# Fitting a Minibinder to a Phosphopantetheine-Binding Protein

An arginine, with its positive tip and greasy stalk, projects from a helix beside a patch of valine and isoleucine. This is the site on our target, a phosphopantetheine-binding protein from Streptomycetaceae. Every structure and binding outcome here is a computer prediction, with no laboratory measurement behind it.

The target sequence: MSSSSAEENTLRALFAEVLELEPESVGLDDDFFNLGGHSQSAIQLVVRIRSRLGVKLSVGDVFAEPTASGLATRLTRAPKASPSIRRLPRGETTT

The starting 94-residue minibinder: SREEMEDLMMDLIEELAGMFKAMLDAGVDVKAIANTLEGMFSTLINALARDYGEDKEDVLQLLKEDFIEYLKEVGLFTEEEIEIVREVFKKLEQ

Folding the sequences together gives this model.
Amino acid sequence: MSSSSAEENTLRALFAEVLELEPESVGLDDDFFNLGGHSQSAIQLVVRIRSRLGVKLSVGDVFAEPTASGLATRLTRAPKASPSIRRLPRGETTT
Amino acid sequence: SREEMEDLMMDLIEELAGMFKAMLDAGVDVKAIANTLEGMFSTLINALARDYGEDKEDVLQLLKEDFIEYLKEVGLFTEEEIEIVREVFKKLEQ
């Protein structure tokens, strides 16, 4: 396992926390929703990822890639939650 | 921090408003839409309060104010549709 194994284990642990499972029972390719997740628990997961890791993921990201391995790959490529000026209109930004 | 929570809240407001719009456009029954929103808002309020150490009632009021303001600003919703959301928040406040 090269660069993403720490993220994969972190996500397995977060899946387990949100779903109230043992971390060891969450496989890398187990589907969050097959493990008992649903729309509301996906909200919980996104909040926990942001609060613990500072990474911007969406609820839609969880639906699209609902495994620890899939989300870990997205964490590696996703921008960090950088400070942005909340008071500026975001729709007018050209970046 | 409170600022971090507010930033996340706005990102999720945008997603939840999009889901609300999708349900409306699909012709989903109004009672089903309201029940879905109630569950999503309740879960979001509890998760934000818990993970950021904020007062649950404060999070509820902030979410209500920001969500409704967002719906008005994007200009994609009728007043009748916005009223659905107000009724959901009234129920959560009980």

That arginine is the target's Arg50, and the binder's first two helices lie against the site. Each design modifies the best so far, the incumbent. Replaced residues are always the binder's; the residues they touch are the target's.

## 1. Leu12 and Thr43

Leu12, in the first helix, grazes Val46, Val47 and Val59; Thr43, in the second, rests on Gln40, Ile43 and Gln44. Does changing leucine 12 to phenylalanine and threonine 43 to valine hurt binding?

Yes, predicted binding weakens. Phe12 packs against Ile43, Val46 and Val47, and Val43 keeps threonine's partners, but binder Asp51 stops packing on Ser51. Perhaps the ring wedges the helices apart.

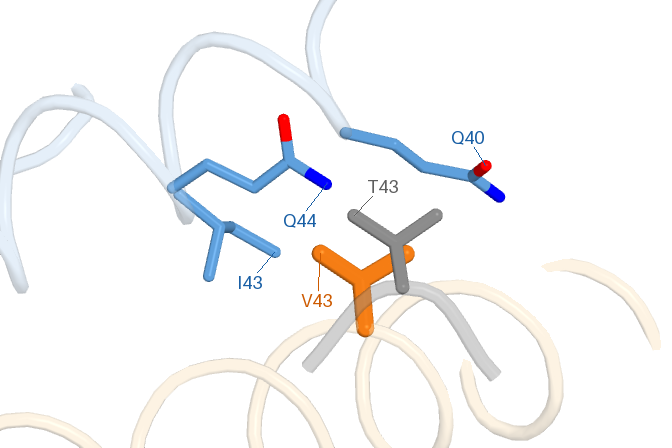
Threonine 43 to valine beside Gln40, Ile43 and Gln44, with the old side chain gray, the new orange and target residues blue. The close-ups each come from a single predicted structure, whose polar contacts are dashed; only those that persist from model to model count as bonds in the text.

## 2. Asp51 and Tyr52

Further along the second helix, Asp51 touches Val47, salt-bridges Arg48 and hydrogen-bonds to Ser51, on which Tyr52 rests. True or false: aspartate 51 to glutamate with tyrosine 52 to glutamine costs binding.

True, the predicted loss is large. Glu51 bridges Arg48 and Arg52 but leaves Ser51 to a hydrogen bond from Gln52, while binder Glu15 releases Gly60. The new polar contacts apparently cannot replace the original fit.

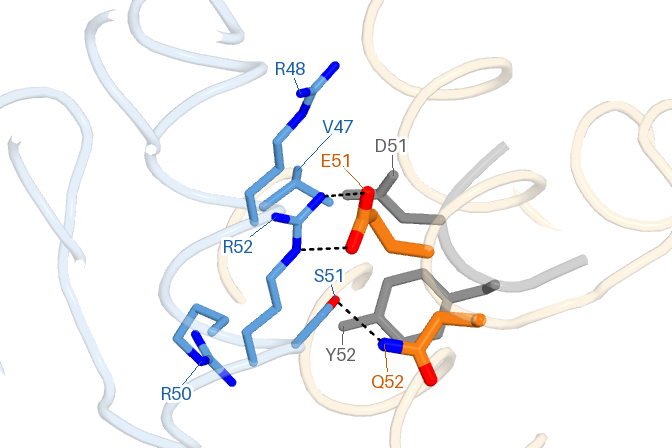
Aspartate 51 to glutamate and tyrosine 52 to glutamine near target Val47, Arg48, Ser51 and Arg52.

## 3. Glu15 and Asp51

Glu15, in the first helix, lies against Ser58 and Val59 and hydrogen-bonds to the backbone of Val59 and Gly60; Asp51 pairs with Arg48. How does affinity respond to glutamate 15 to leucine with aspartate 51 to glutamine?

Predicted affinity falls sharply, and no reliable pose emerges. Leucine's side chain cannot hydrogen-bond and glutamine is uncharged, so two anchors probably weaken together.

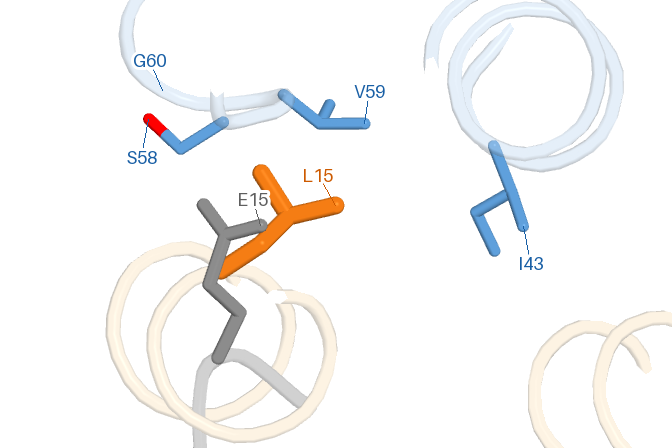
Glutamate 15 to leucine beside target Ser58, Val59 and Gly60.

## 4. Glu6 and Gly39

Glu6 has no steady partner, and Gly39 brushes Gln40. Does changing glutamate 6 to tyrosine and glycine 39 to glutamate hurt?

No, predicted binding is essentially unchanged, so the incumbent stays. Tyr6 skims Arg90, and Glu39 packs and hydrogen-bonds with Gln40. Such peripheral contacts may be worth little when water offers the same bonds.

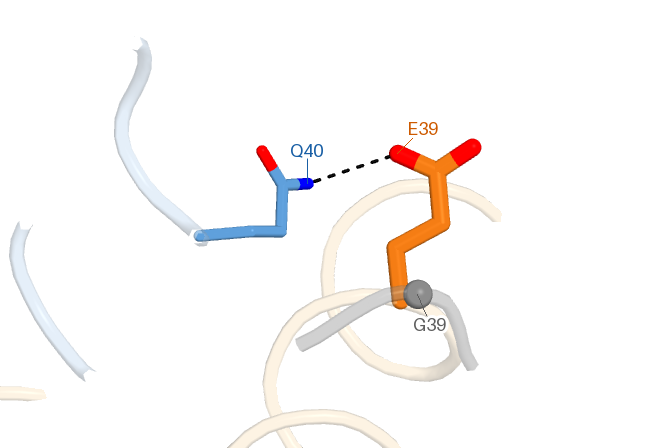
Glycine 39 to glutamate beside target Gln40.

## 5. Glu6, Leu12 and Tyr52

Glu6 is free, Leu12 skirts the valines, and Tyr52 covers Ser51. True or false: glutamate 6 to asparagine, leucine 12 to phenylalanine and tyrosine 52 to leucine together cost binding.

True, predicted binding drops steeply, leaving the pose uncertain. Phe12 fares less badly in design 1, which casts suspicion on its companions here, especially the loss of tyrosine's ring.

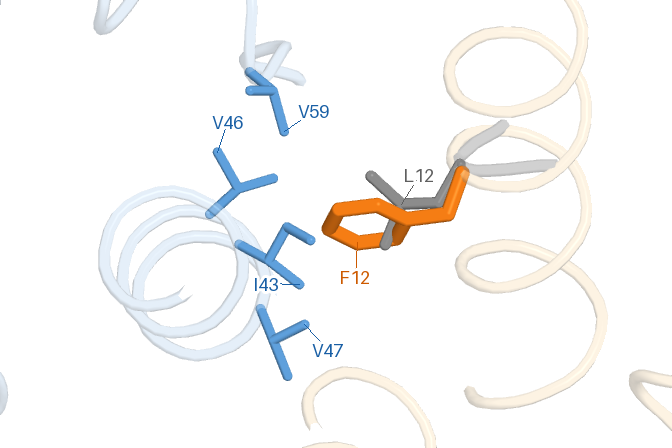
Leucine 12 to phenylalanine, overlaid on the incumbent's pose, near target Ile43, Val46, Val47 and Val59.

## 6. Glu15

Glu15 reaches the backbone of both Val59 and Gly60. What happens to affinity with glutamate 15 to aspartate alone?

Predicted affinity falls. Asp15 holds Ser58 and Val59 but misses Gly60; elsewhere, binder Asp11 gains a bridge to Arg86 and binder Thr43 leaves Ile43. The charge is unchanged, so reach probably matters.

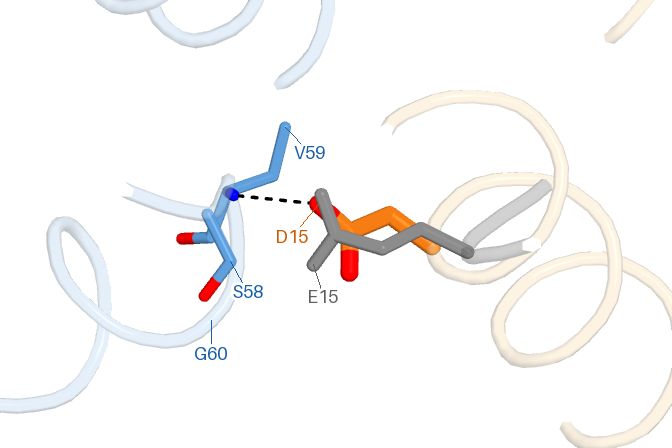
Glutamate 15 to aspartate beside target Ser58, Val59 and Gly60.

## 7. Met10 and Glu15

Met10 makes no lasting contact, while Glu15 grips the backbone. Does changing methionine 10 to glutamate and glutamate 15 to arginine hurt?

Yes, predicted binding suffers badly, with no trustworthy pose. Backbone NH groups need an acceptor and arginine is a donor, making it the likelier culprit.

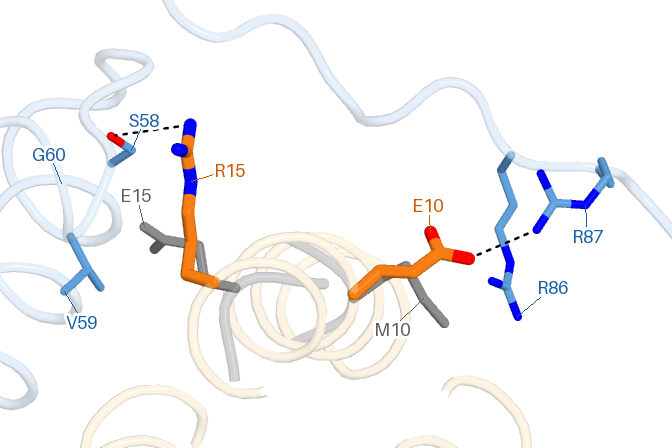
Glutamate 15 to arginine and methionine 10 to glutamate, with target Ser58, Val59, Gly60, Arg86 and Arg87.

## 8. Leu8, Leu12 and Tyr52

Leu8 leans on Val47 and Arg50, Leu12 grazes the valines, and Tyr52 meets Ser51. True or false: leucine 8 to alanine, leucine 12 to asparagine and tyrosine 52 to phenylalanine together cost binding.

True, the predicted cost is heavy and the pose unresolved. Polar asparagine may suit the greasy patch poorly, or tyrosine's hydroxyl may matter; this design cannot say which.

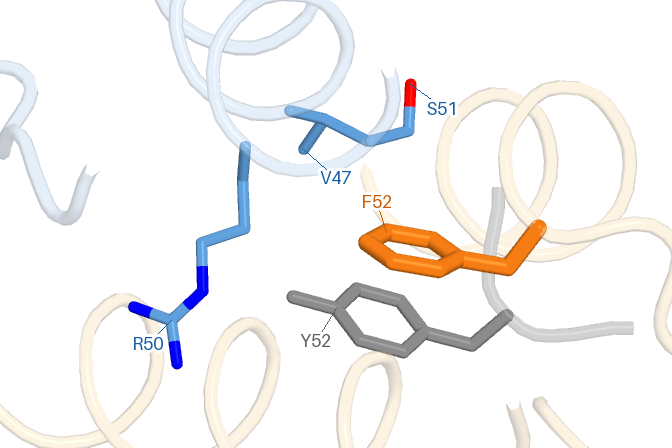
Tyrosine 52 to phenylalanine near target Val47, Arg50 and Ser51.

## 9. Asp7

Asp7, early in the first helix, salt-bridges Arg50. What does aspartate 7 to glutamate do to affinity?

Predicted affinity holds steady, and the incumbent remains. Glu7 keeps Arg50 and also reaches Lys56. These flexible partners seem to accept either length of acid.

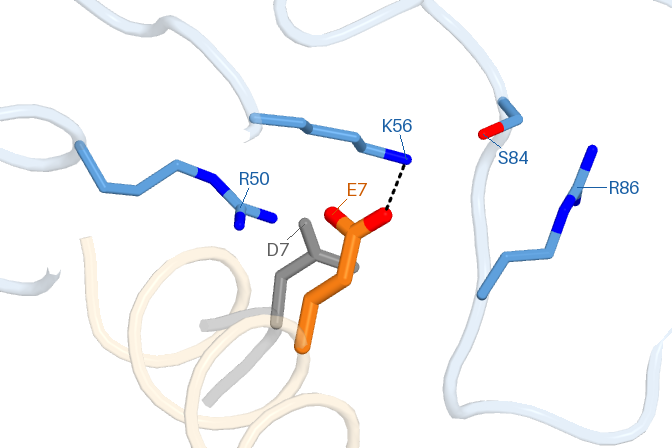
Aspartate 7 to glutamate near target Arg50 and Lys56.

## 10. Leu12, Met19 and Gly39

Leu12 lightly meets the valines, Met19 has no regular partner, and Gly39 skims Gln40. Does changing leucine 12 to tryptophan, methionine 19 to isoleucine and glycine 39 to glutamine hurt?

Yes, predicted binding is far weaker, without a dependable pose. Tryptophan may overcrowd the patch, though it is not tested alone.

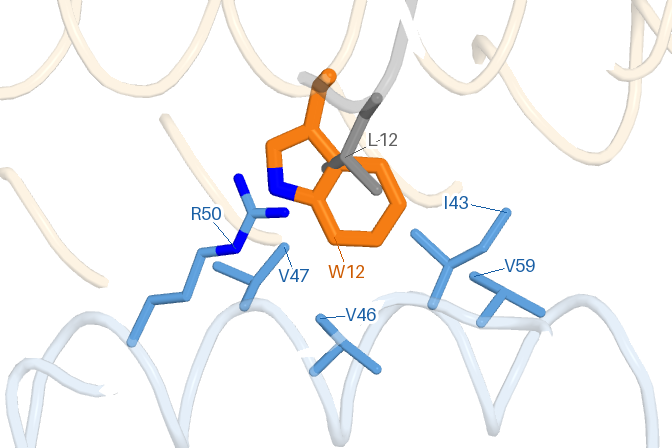
Leucine 12 to tryptophan among target Ile43, Val46, Val47, Arg50 and Val59.

## 11. Asp11 and Gly39

Asp11, one turn beyond Asp7, also bridges Arg50; Gly39 borders Gln40. True or false: aspartate 11 to isoleucine with glycine 39 to glutamine costs binding.

True, much predicted binding is lost, and no clear pose forms. Isoleucine cannot pair with arginine, a plausible cause, but Gln39 also appears in design 10 and remains a suspect.

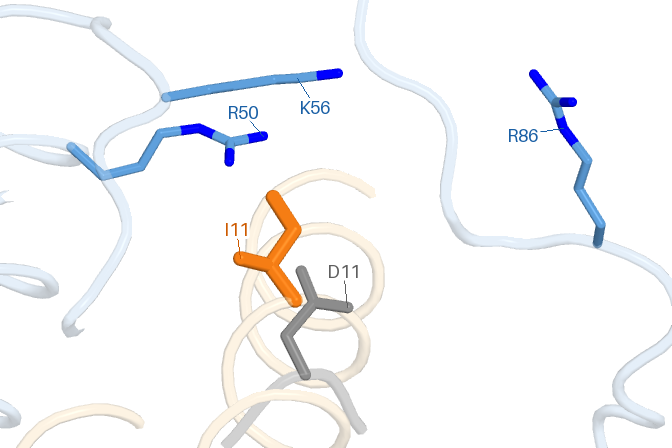
Aspartate 11 to isoleucine near target Arg50, Lys56 and Arg86.

## 12. Glu15 and Asp51

Glu15 binds the Val59 and Gly60 backbone; Asp51 binds Arg48 and Ser51. How does affinity change with glutamate 15 to phenylalanine and aspartate 51 to glutamate?

Predicted affinity declines. Phe15 packs on Val59 and Phe63 without the backbone bonds, and Glu51 keeps its bond to Ser51 but shifts its bridge to Arg52. The ring's packing may partly offset the lost bonds.

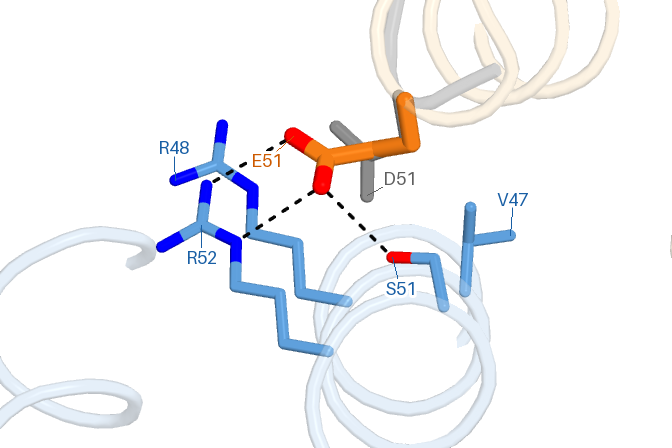
Aspartate 51 to glutamate among target Val47, Arg48, Ser51 and Arg52.

## 13. Asp7, Leu48 and Tyr52

Asp7 pairs with Arg50, while Leu48 and Tyr52 sit on Val47 and Ser51 respectively. Does changing aspartate 7 to arginine, leucine 48 to phenylalanine and tyrosine 52 to arginine hurt?

Yes, severely in the prediction, and the binder finds no convincing placement. The added positive charges probably repel this arginine-rich face.

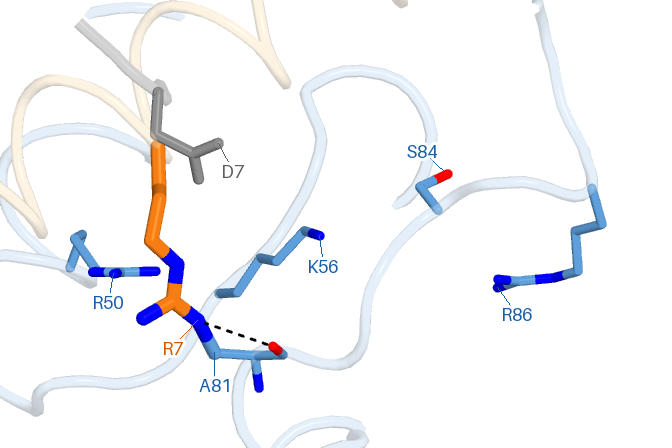
Aspartate 7 to arginine near target Arg50, Lys56 and Arg86.

## 14. Met40 and Tyr52

Met40, in the second helix, packs on Ile43, and Tyr52 on Ser51. True or false: methionine 40 to phenylalanine with tyrosine 52 to histidine costs binding.

True, predicted binding plunges and the pose is unreliable. Every design replacing Tyr52 fares this badly, which implicates histidine without proving it responsible.

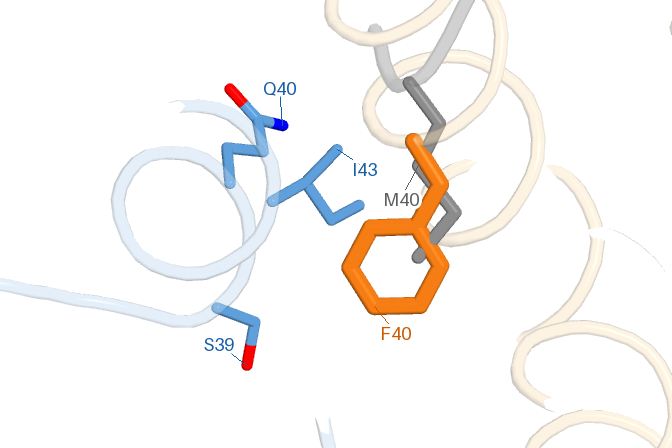
Methionine 40 to phenylalanine beside target Ser39, Gln40 and Ile43.

## 15. Asp7, Glu15 and Leu48

Asp7 holds Arg50, Glu15 holds the backbone, and Leu48 covers Val47. Where does affinity go with aspartate 7 to tyrosine, glutamate 15 to proline and leucine 48 to arginine?

Predicted affinity tumbles, with no credible pose. Any could contribute: tyrosine removes a salt bridge, proline disrupts helices, and arginine puts charge against valine.

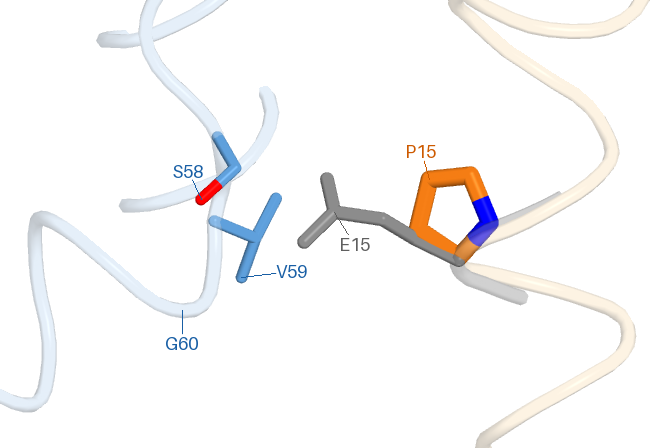
Glutamate 15 to proline, overlaid on the incumbent's pose, beside target Ser58, Val59 and Gly60.

## 16. Asp7 and Asp51

These acids bridge Arg50 and Arg48 respectively. Does changing aspartate 7 to alanine and aspartate 51 to serine hurt?

Yes, predicted binding is much weaker. Ala7 and the binder's new Ser51 only graze the target, and binder Glu15 trades its Gly60 bond for one to Ser58. Losing both salt bridges is the likely cause.

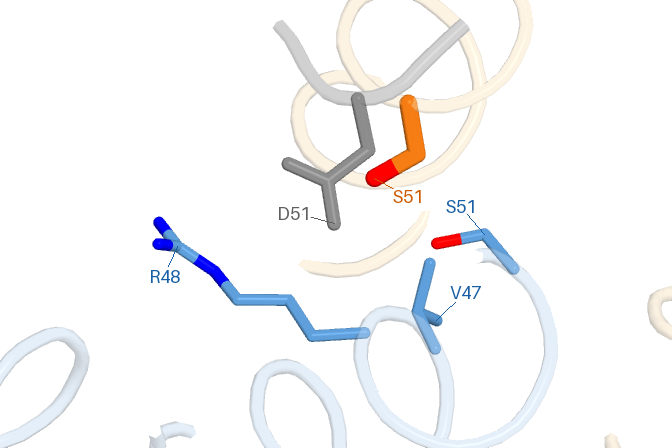
Aspartate 51 to serine beside target Val47, Arg48 and Ser51.

## 17. Glu6, Leu8 and Thr43

Glu6 is unpartnered, Leu8 touches Val47 and Arg50, and Thr43 touches Gln40, Ile43 and Gln44. True or false: glutamate 6 to leucine, leucine 8 to alanine and threonine 43 to alanine together cost binding.

False; predicted binding improves, and this design becomes the incumbent. The pose shifts: Ala8 keeps Arg50, Ala43 keeps Gln40 and Ile43, Leu6 stays free, and binder Asp51 leaves Ser51. Smaller side chains may let the helices settle better, though Ala8 also appears in the much weaker design 8, and no replacement earns individual credit.

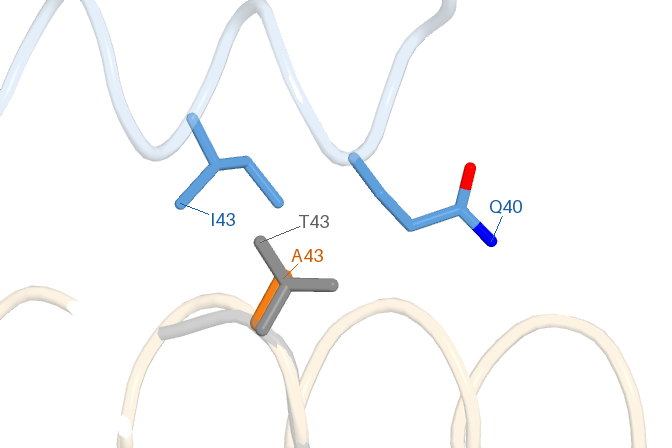
Threonine 43 to alanine beside target Gln40 and Ile43, with the old binder overlaid on the new pose.

## 18. Glu4 and Asp66

Glu4, near the binder's start, brushes Arg86; Asp66, in the third helix, has no steady contact. How does affinity respond to glutamate 4 to methionine with aspartate 66 to asparagine?

Predicted affinity rises, and both replacements join the incumbent. The pose shifts again, with Met4 packing on Pro83 and Asn66 skimming Pro89 and Arg90. Methionine plausibly suits proline's nonpolar ring, but either replacement could be responsible.

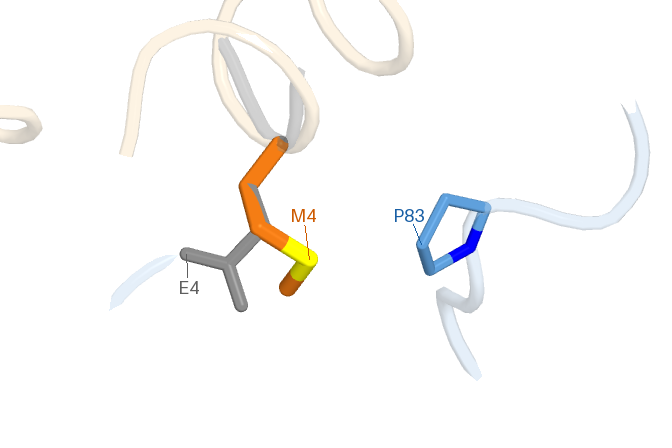
Glutamate 4 to methionine beside target Pro83, with the old binder overlaid on the new pose.

## 19. Met40

Met40 rests against Ile43. Does changing methionine 40 to tryptophan hurt?

No, it helps predicted binding and is kept. Trp40 packs on Ile43 and Ser39 and hydrogen-bonds to Ser39. Indole probably suits this spot by combining a broad surface with an NH donor, which the phenylalanine of design 14 lacks.

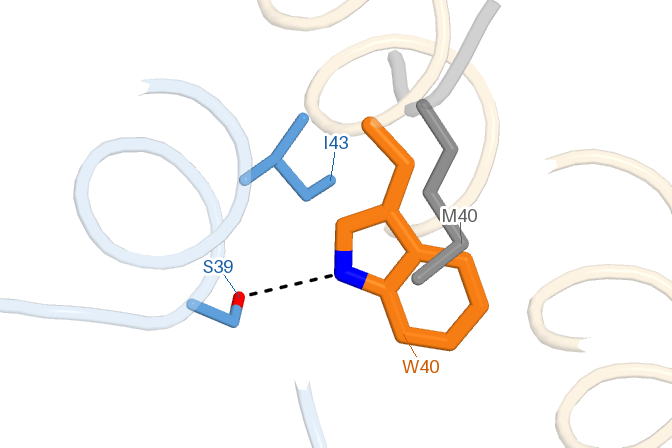
Methionine 40 to tryptophan beside target Ser39 and Ile43.

## What the target wants

Design 19 is the best overall, with a confidently modelled interface and predicted binding far above the start. It carries Met4, Leu6, Ala8, Trp40, Ala43 and Asn66.

Its sequence: SREMMLDAMMDLIEELAGMFKAMLDAGVDVKAIANTLEGWFSALINALARDYGEDKEDVLQLLKENFIEYLKEVGLFTEEEIEIVREVFKKLEQ

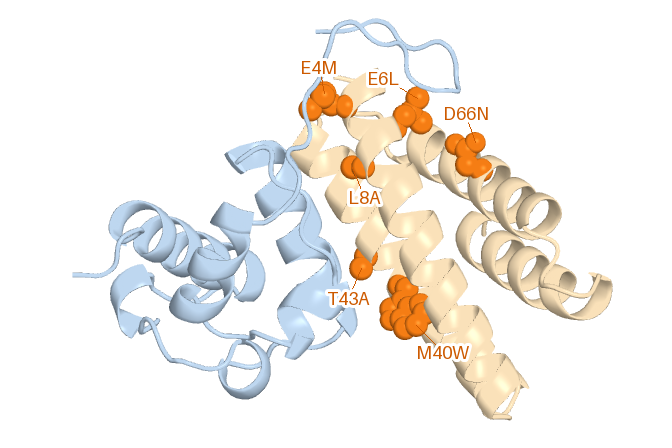
The final complex, target pale blue and binder pale orange, with side chains that differ from the start as orange spheres.

The predictions favor binder acids facing the target's positive charges: aspartate or glutamate at 7 and aspartate at 11 for Arg50, and aspartate at 51 for Arg48. Binder position 15 prefers glutamate, long enough to reach the backbone of both Val59 and Gly60.

Over the target's Ile43 and Val47, they favor keeping binder Leu16, Leu44, Ala47 and Leu48, with tryptophan at 40 reaching Ser39. Alanines at 8 and 43, and methionine at 4 against Pro83, are supported only in combination with other replacements.

They argue against stripping those acids, adding arginines to this face, or replacing binder Leu12 or Tyr52, although that evidence comes from combined replacements. Extra contacts alone do not ensure better predicted binding.